# Side-chain changes in a minibinder against a Methanobrevibacter HEPN domain-containing protein

The target was a HEPN domain-containing protein from Methanobrevibacter.

Target sequence: MEDIEEYEMGLPNGVGEAMLAHAIEKFDVKLEHSEFGPKLVGSYDELAKAKQFLADAIAERLKELEG

Starting binder sequence: HSPEWEREKQNLIQFLIQEVADLILEKIMEAIKKGKLPPLSGERLTLSEVREKYGDPIEEARSEVKERYGELKEETFNEIMEGAVERLVEELNQ

Co-folded model of the target and the binder:
């Protein structure tokens, strides 16, 4: 569990891009695209911070989609 | 509403499911480190066994998620928590 973790996100266009852009601006992580969608690459600690930031943003978006 | 909204909603729920599963695992590992739970042995566990064995870490995570994301509808919150425990079972078994 000391290795760099990579995450793939199946987010809708536009929403995912804005969230990812903010994550990249705030944390030392890189956005890479794959056949299975975008993923973040970086150190374990920076990815953990980026994951929490994205989780908060995603929860906020989910509230909007619920109505 | 539209199939696109439903797909986006499900994608976001799946992301949160994974995040909550990771949170529960962190709390399990913390409890093991403190000597409150035995070390992981690699044994296969059923969903029922995971709920029984790791009830305290699961409830602790539930409280944090409710506090952090408490404005989500109850059915959405429950879907996330149930999915997270199921995902945890998969991770603990391999």
């Amino acid at each position: 569990m000391e290795d760099i973790e990579e995450y793939e996100m199946g987010l809708p266009n536009g929403v995912g891009e804005a969230m990812l852009a903010h994550a990249i601006e705030k944390f030392d992580v890189k956005l890479e695209h794959s056949e299975f969608g975008p993923k973040l690459v970086g150190s374990y600690d920076e990815l953990a911070k980026a994951k929490q930031f994205l989780a908060d943003a995603i929860a906020e978006r989910l509230k909007e989609l619920e109505g | 509403h539209s199939p696109e909204w439903e797909r986006e909603k499900q994608n976001l729920i799946q992301f949160l499911i994974q995040e909550v599963a990771d949170l529960i695992l962190e709390k399990i590992m913390e409890a093991i480190k403190k000597g409150k739970l035995p070390p992981l042995s690699g044994e296969r566990l059923t969903l029922s066994e995971v709920r029984e064995k790791y009830g305290d870490p699961i409830e602790e995570a539930r409280s944090e998620v409710k506090e952090r994301y408490g404005e989500l509808k109850e059915e959405t919150f429950n879907e996330i928590m149930e999915g997270a425990v199921e995902r945890l079972v998969e991770e603990l078994n391999q």

All structures and binding outcomes described here came from computational prediction, and none was measured.

1. L12P, in the binder's first helix, underperformed the starting design in silico. The leucine had rested against target I58, R61 and L62, whereas proline reached only L62, and binder E8 also lost its contact with target L65. Proline has a short reach and lacks the backbone NH that a helix uses for hydrogen bonding, so it probably both thinned the packing and disturbed the helix. The starting design remained the parent, the best design so far and the one on which the next change was made.

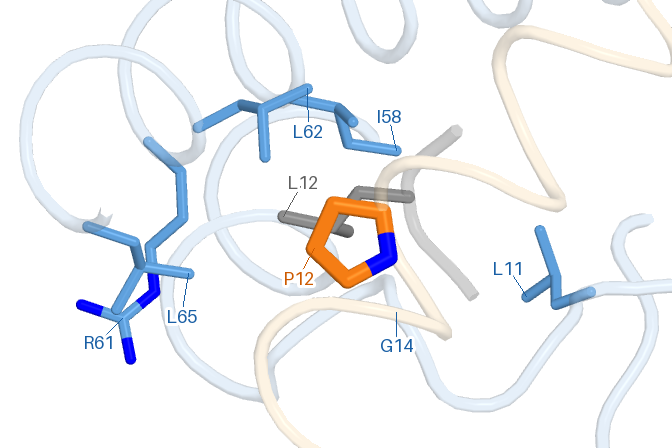
L12P is shown with the old side chain in gray, the new one in orange, and target residues including I58, R61, L62 and L65 in blue. Throughout, dashed lines are the polar contacts of just the one model drawn; the discussion ignores those that don't recur across predictions.

2. T76K, in the binder's third helix, lowered predicted affinity and was dropped. Threonine had touched target L62 and E66 and formed a hydrogen bond with E66. The lysine could not be placed reliably, so its contacts were unknown. A positive charge near a glutamate can look attractive on paper, but the small hydroxyl-bearing side chain may simply have fitted this spot better.

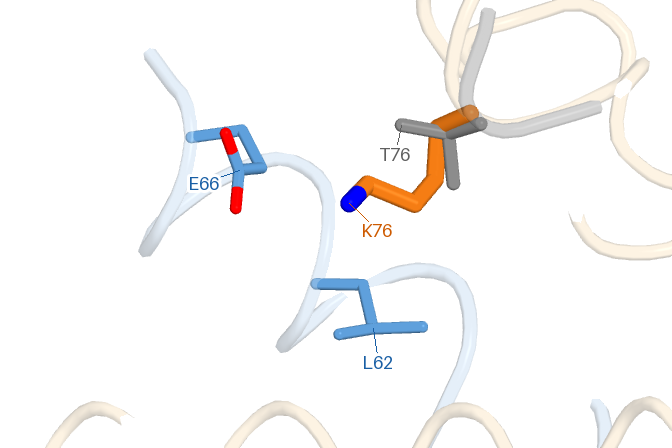
T76K is shown with target L62 and E66.

3. D22Y, in the first helix, left predicted affinity about where it was. Aspartate had formed a salt bridge with target K51, while tyrosine found no consistent partner, and binder F15 lost contact with target L54. The salt bridge therefore seemed to contribute little, as is common when water competes for both charges. The parent kept D22.

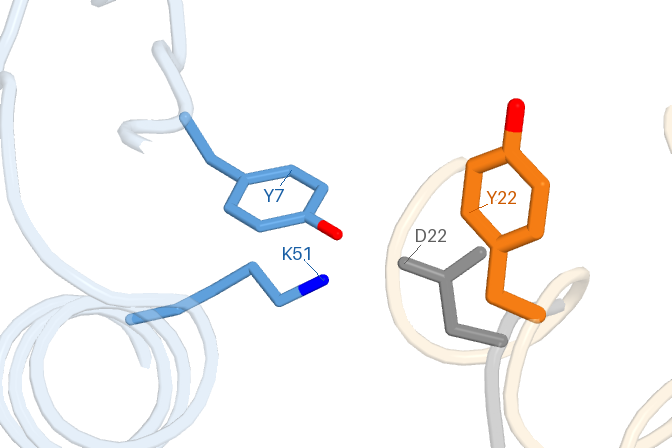
D22Y is shown with target Y7 and K51.

4. With L72I, in the loop between the binder's second and third helices, the design performed on a par with the parent in silico. Leucine had lain against target L62 and K63, and isoleucine shifted to A59 and L62. Binder W5 also gained a hydrogen bond to the backbone of target L65. The two isomers apparently covered this stretch of target helix about equally well, and the change was not carried forward.

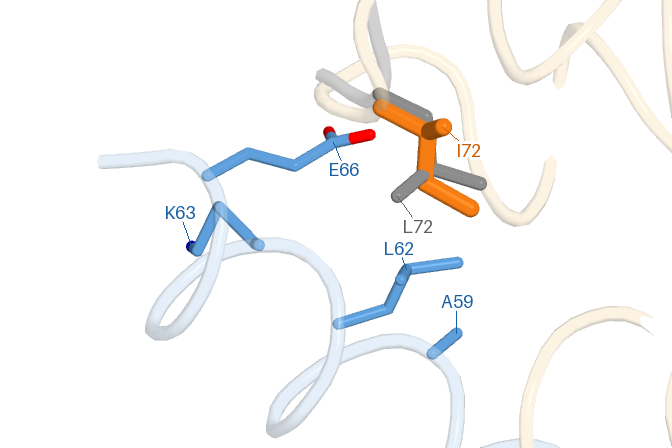
L72I is shown with target A59, L62, K63 and E66.

5. L16V, in the first helix, made no appreciable difference to predicted affinity. Leucine had nestled among target A55, I58 and A59, but the shorter valine only grazed I58 and L62. Binder I13 lost target L62, and binder F15 lost target L54 and A55. Meanwhile, binder K9, R68 and L72 gained contacts with target L65, A55 and E66, respectively. The interface seemed to have resettled, with gains offsetting losses, and L16 stayed.

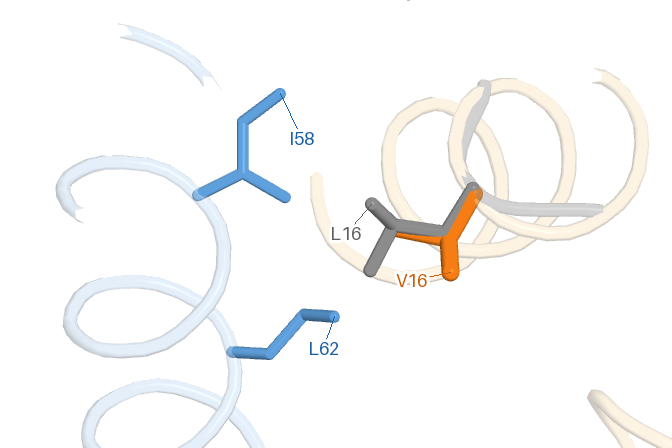
L16V is shown with target I58 and L62, with the old binder laid onto the new pose.

6. E71D, in the loop after the second helix, roughly matched the parent in silico and was not kept. Glutamate had formed a salt bridge with target K63. Aspartate preserved that bridge and lay against the lysine, but it also came close to the like charge of target E60. The added contact and the repulsion may have cancelled, or both may have been too small to matter.

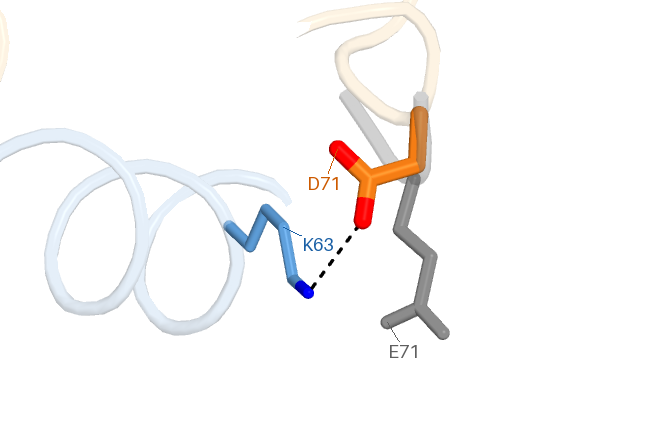
E71D is shown with target K63.

7. L12K, in the first helix, outperformed the parent in silico. Lysine kept the leucine's contacts with target I58 and R61, gave up L62, and added a hydrogen bond to the backbone of G14 in a target loop. Elsewhere, binder K9 met target L65 and binder N11 met target N13, while binder T76 stopped packing against target E66. Lysine's methylene groups can stand in for a hydrophobic side chain while its amine reaches a carbonyl farther away. That combination, which neither leucine nor proline offers, plausibly explained the gain. The L12K design became the parent.

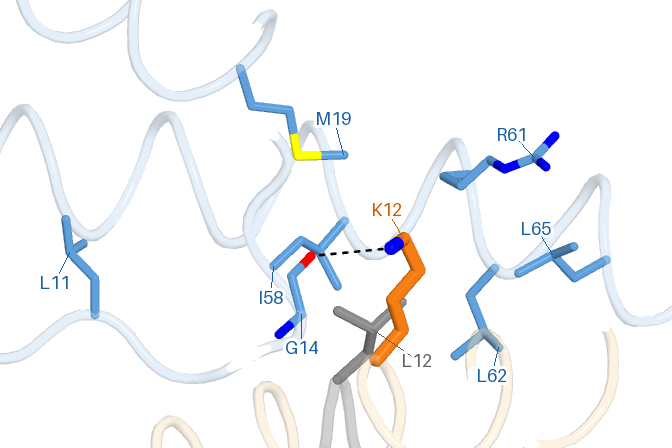
L12K is shown with target residues including G14, I58, R61 and L62.

8. Predicted affinity was far lower with L72R, in the loop after the second helix. Where leucine had sat against target L62 and K63, arginine made only glancing contact with A59, L62, K63 and E66. The salt bridge from binder E71 to target K63 disappeared, although binder T76 regained its packing against target E66. Since isoleucine had been tolerated, this position seemed to need a compact hydrophobic group, and a positive charge beside target K63 may have added to the cost. The change was discarded.

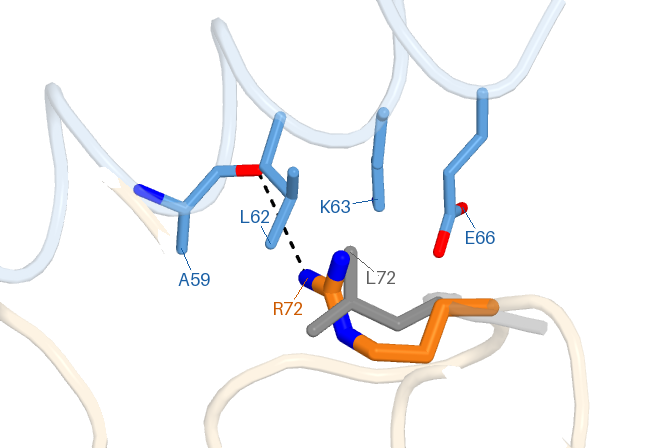
L72R is shown with target A59, L62, K63 and E66.

9. K9M, in the first helix, raised predicted affinity. In the parent, this lysine had touched only target L65, whereas methionine spanned L62 and L65. Binder K12 and L16 also picked up target L62, though binder T76 lost it, and binder W5 gained a hydrogen bond to the backbone of target L65. A flexible, uncharged side chain probably suited these leucines because it could cover them without pulling a charge out of water. The change was kept, making K9M/L12K the parent.

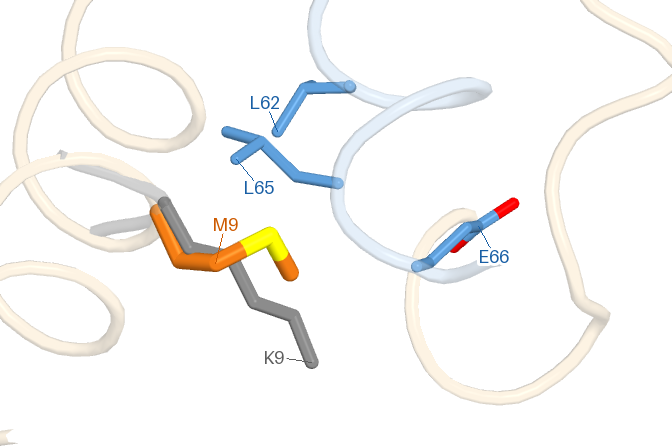
K9M is shown with target L62, L65 and E66.

10. N11E, in the first helix, neither outperformed nor underperformed the parent in silico. Asparagine and glutamate both leaned against N13 in the target loop. The added charge found no partner, which suggested a peripheral contact that either polar side chain could supply. The parent retained N11.

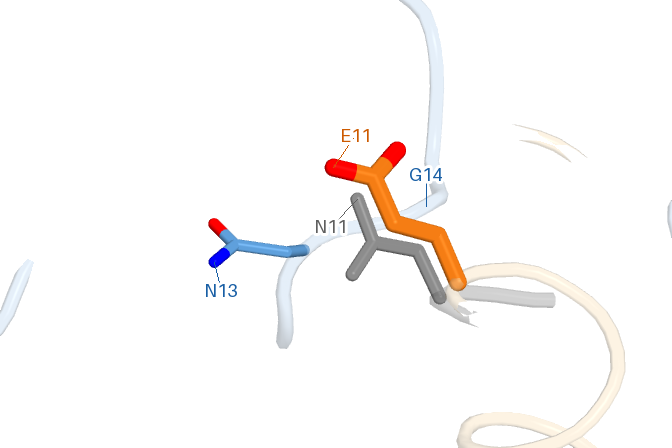
N11E is shown with target N13 and G14.

11. Predicted affinity was higher with E19Y, farther along the first helix. Glutamate had touched target K51 and formed a salt bridge with it. Tyrosine gave up the bridge but spread across target K51, Q52 and A55 and formed a hydrogen bond with Q52. An aromatic ring can cover an alanine and the carbon stems of polar residues, and that broader fit, together with the hydrogen bond, apparently outweighed the lost charge pair. Tyrosine at binder position 22 had also removed a bridge to K51, but had found nothing in return. K9M/L12K/E19Y became the parent.

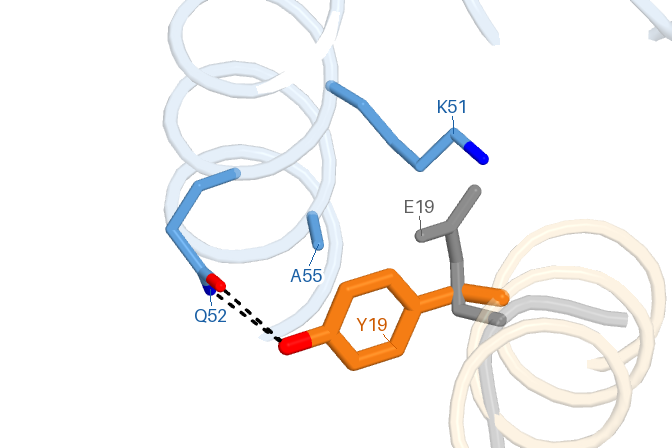
E19Y is shown with target K51, Q52 and A55.

12. Y69N, in the binder's second helix, underperformed the parent in silico by a wide margin. Tyrosine had covered target A55, D56 and A59, with hydrogen bonds to Q52 and to both the side chain and backbone of D56. The prediction gave no trustworthy placement for the asparagine. Although it can form hydrogen bonds, it was probably too short to reach the same partners, and it had no ring to cover the alanines. Y69 was retained.

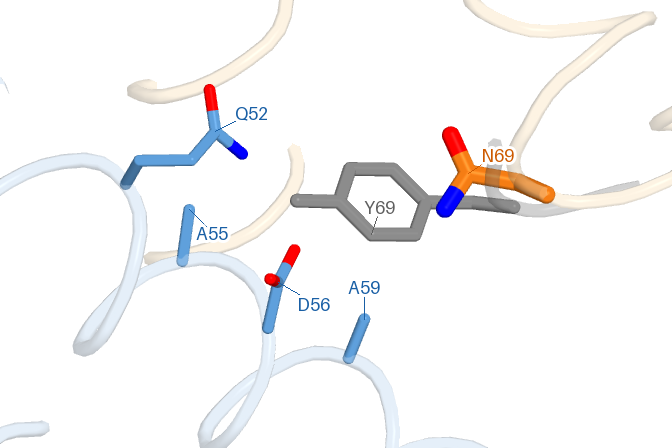
Y69N is shown with target Q52, A55, D56 and A59, with the variant laid onto the earlier design's pose.

13. M9F, in the first helix, gave much the same predicted affinity as the parent. Phenylalanine contacted target L62 and L65, just as methionine had. Taken with step 9, this suggested that hydrophobic character mattered more here than exact shape. Methionine stayed at binder position 9.

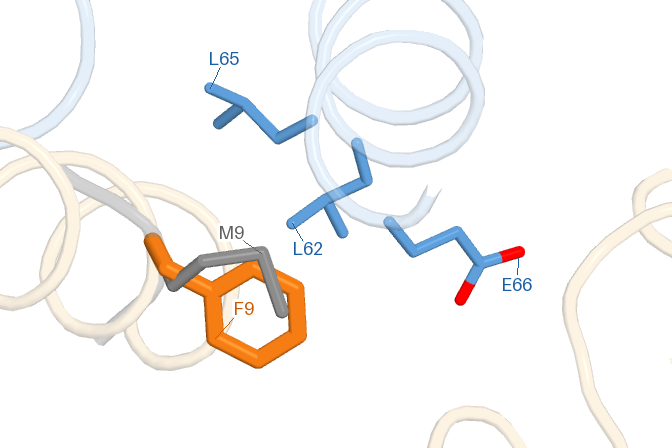
M9F is shown with target L62, L65 and E66.

14. F15R, in the first helix, sharply lowered predicted affinity. Phenylalanine had fitted between P12 and V15 of the target loop and L54, A55 and I58 of the target helix. Arginine held on to only P12 and I58, although it added a hydrogen bond to the backbone of target N13. Nearby, binder N11 lost contact with target N13, and the hydrogen bonds from binder K12 to target G14 and from binder Y19 to target Q52 disappeared. The ring likely filled a hydrophobic hollow and steadied its neighbours, a role that the new polar bond could not replace. The change was dropped.

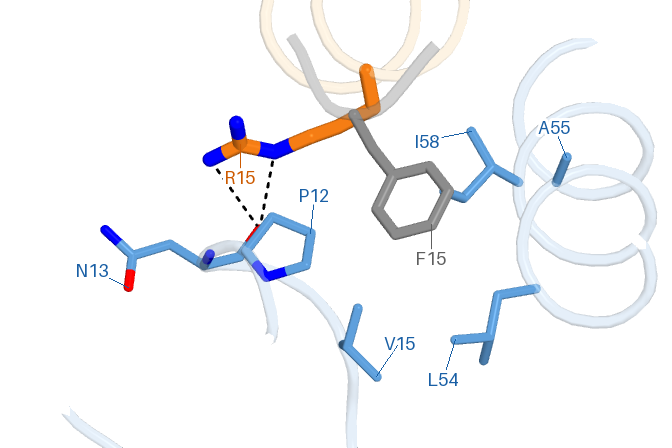
F15R is shown with target P12, N13, V15, L54, A55 and I58.

15. K73S, in the loop before the third helix, ran level with the parent in silico. Lysine had lain against target E66 and bonded to its backbone, while serine formed a hydrogen bond with the E66 side chain. In both designs, the binder's own backbone at position 73 bonded to E66. That shared main-chain interaction may explain why the swap mattered so little. The parent kept K73.

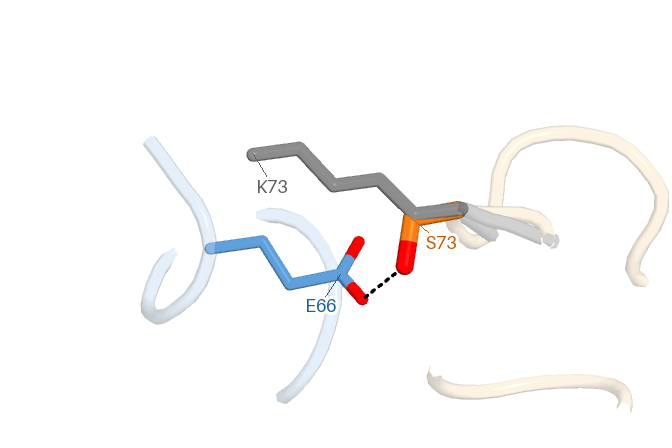
K73S is shown with target E66.

16. With I13Y, in the first helix, the design underperformed the parent in silico, and the change was not kept. Isoleucine and tyrosine both touched target L62, so the contacts did not explain the result. The larger ring may have been harder to accommodate.

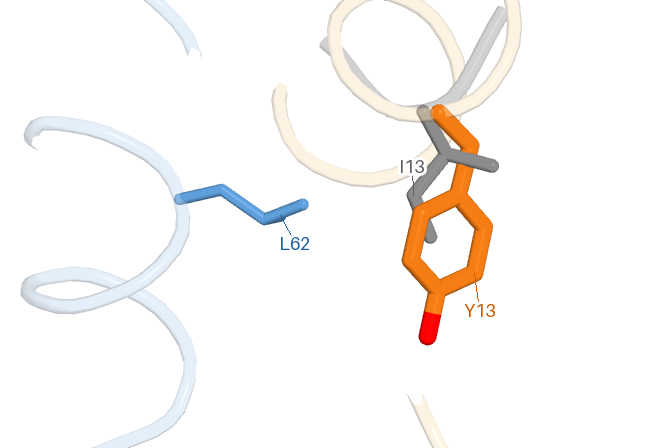
I13Y is shown with target L62.

The best design of the series was K9M/L12K/E19Y. Its predicted affinity was far higher than that of the starting design, and its interface was modelled with confidence.

Final binder sequence: HSPEWEREMQNKIQFLIQYVADLILEKIMEAIKKGKLPPLSGERLTLSEVREKYGDPIEEARSEVKERYGELKEETFNEIMEGAVERLVEELNQ

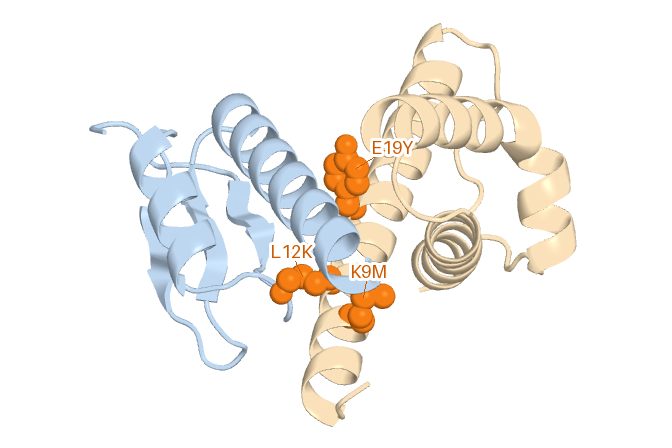
The whole final complex is shown with the target in pale blue, the binder in pale orange, and the side chains changed by K9M/L12K/E19Y as orange spheres.

Overall, the predictions favored a binder that covered the target's nonpolar helical face, from L54 and A55 through I58 and A59 to L62 and L65, and formed hydrogen bonds along its borders. Among the positions tested, binder F15, Y69 and L72 appeared to carry the most weight. The favored side chains were a nonpolar ring at 15, between the target's loop and helix, a hydrogen-bonding ring at 69, by target Q52 and D56, and a branched aliphatic group at 72, against target L62.

Around those anchors, the predictions favored methionine or phenylalanine at binder position 9, over target L62 and L65. At binder positions 12 and 19 they favored a nonpolar body with a polar tip: lysine reaching the backbone of target G14, and tyrosine reaching target Q52. Binder positions 11, 16, 22, 71 and 73 each tolerated the one replacement tried, and neither salt bridge to target K51 appeared essential.

The changes most strongly disfavored were arginine in place of the hydrophobic residue at binder position 15 or 72, and shrinking Y69 to asparagine. The predictions also argued against proline at binder position 12, tyrosine at 13 and lysine at 76.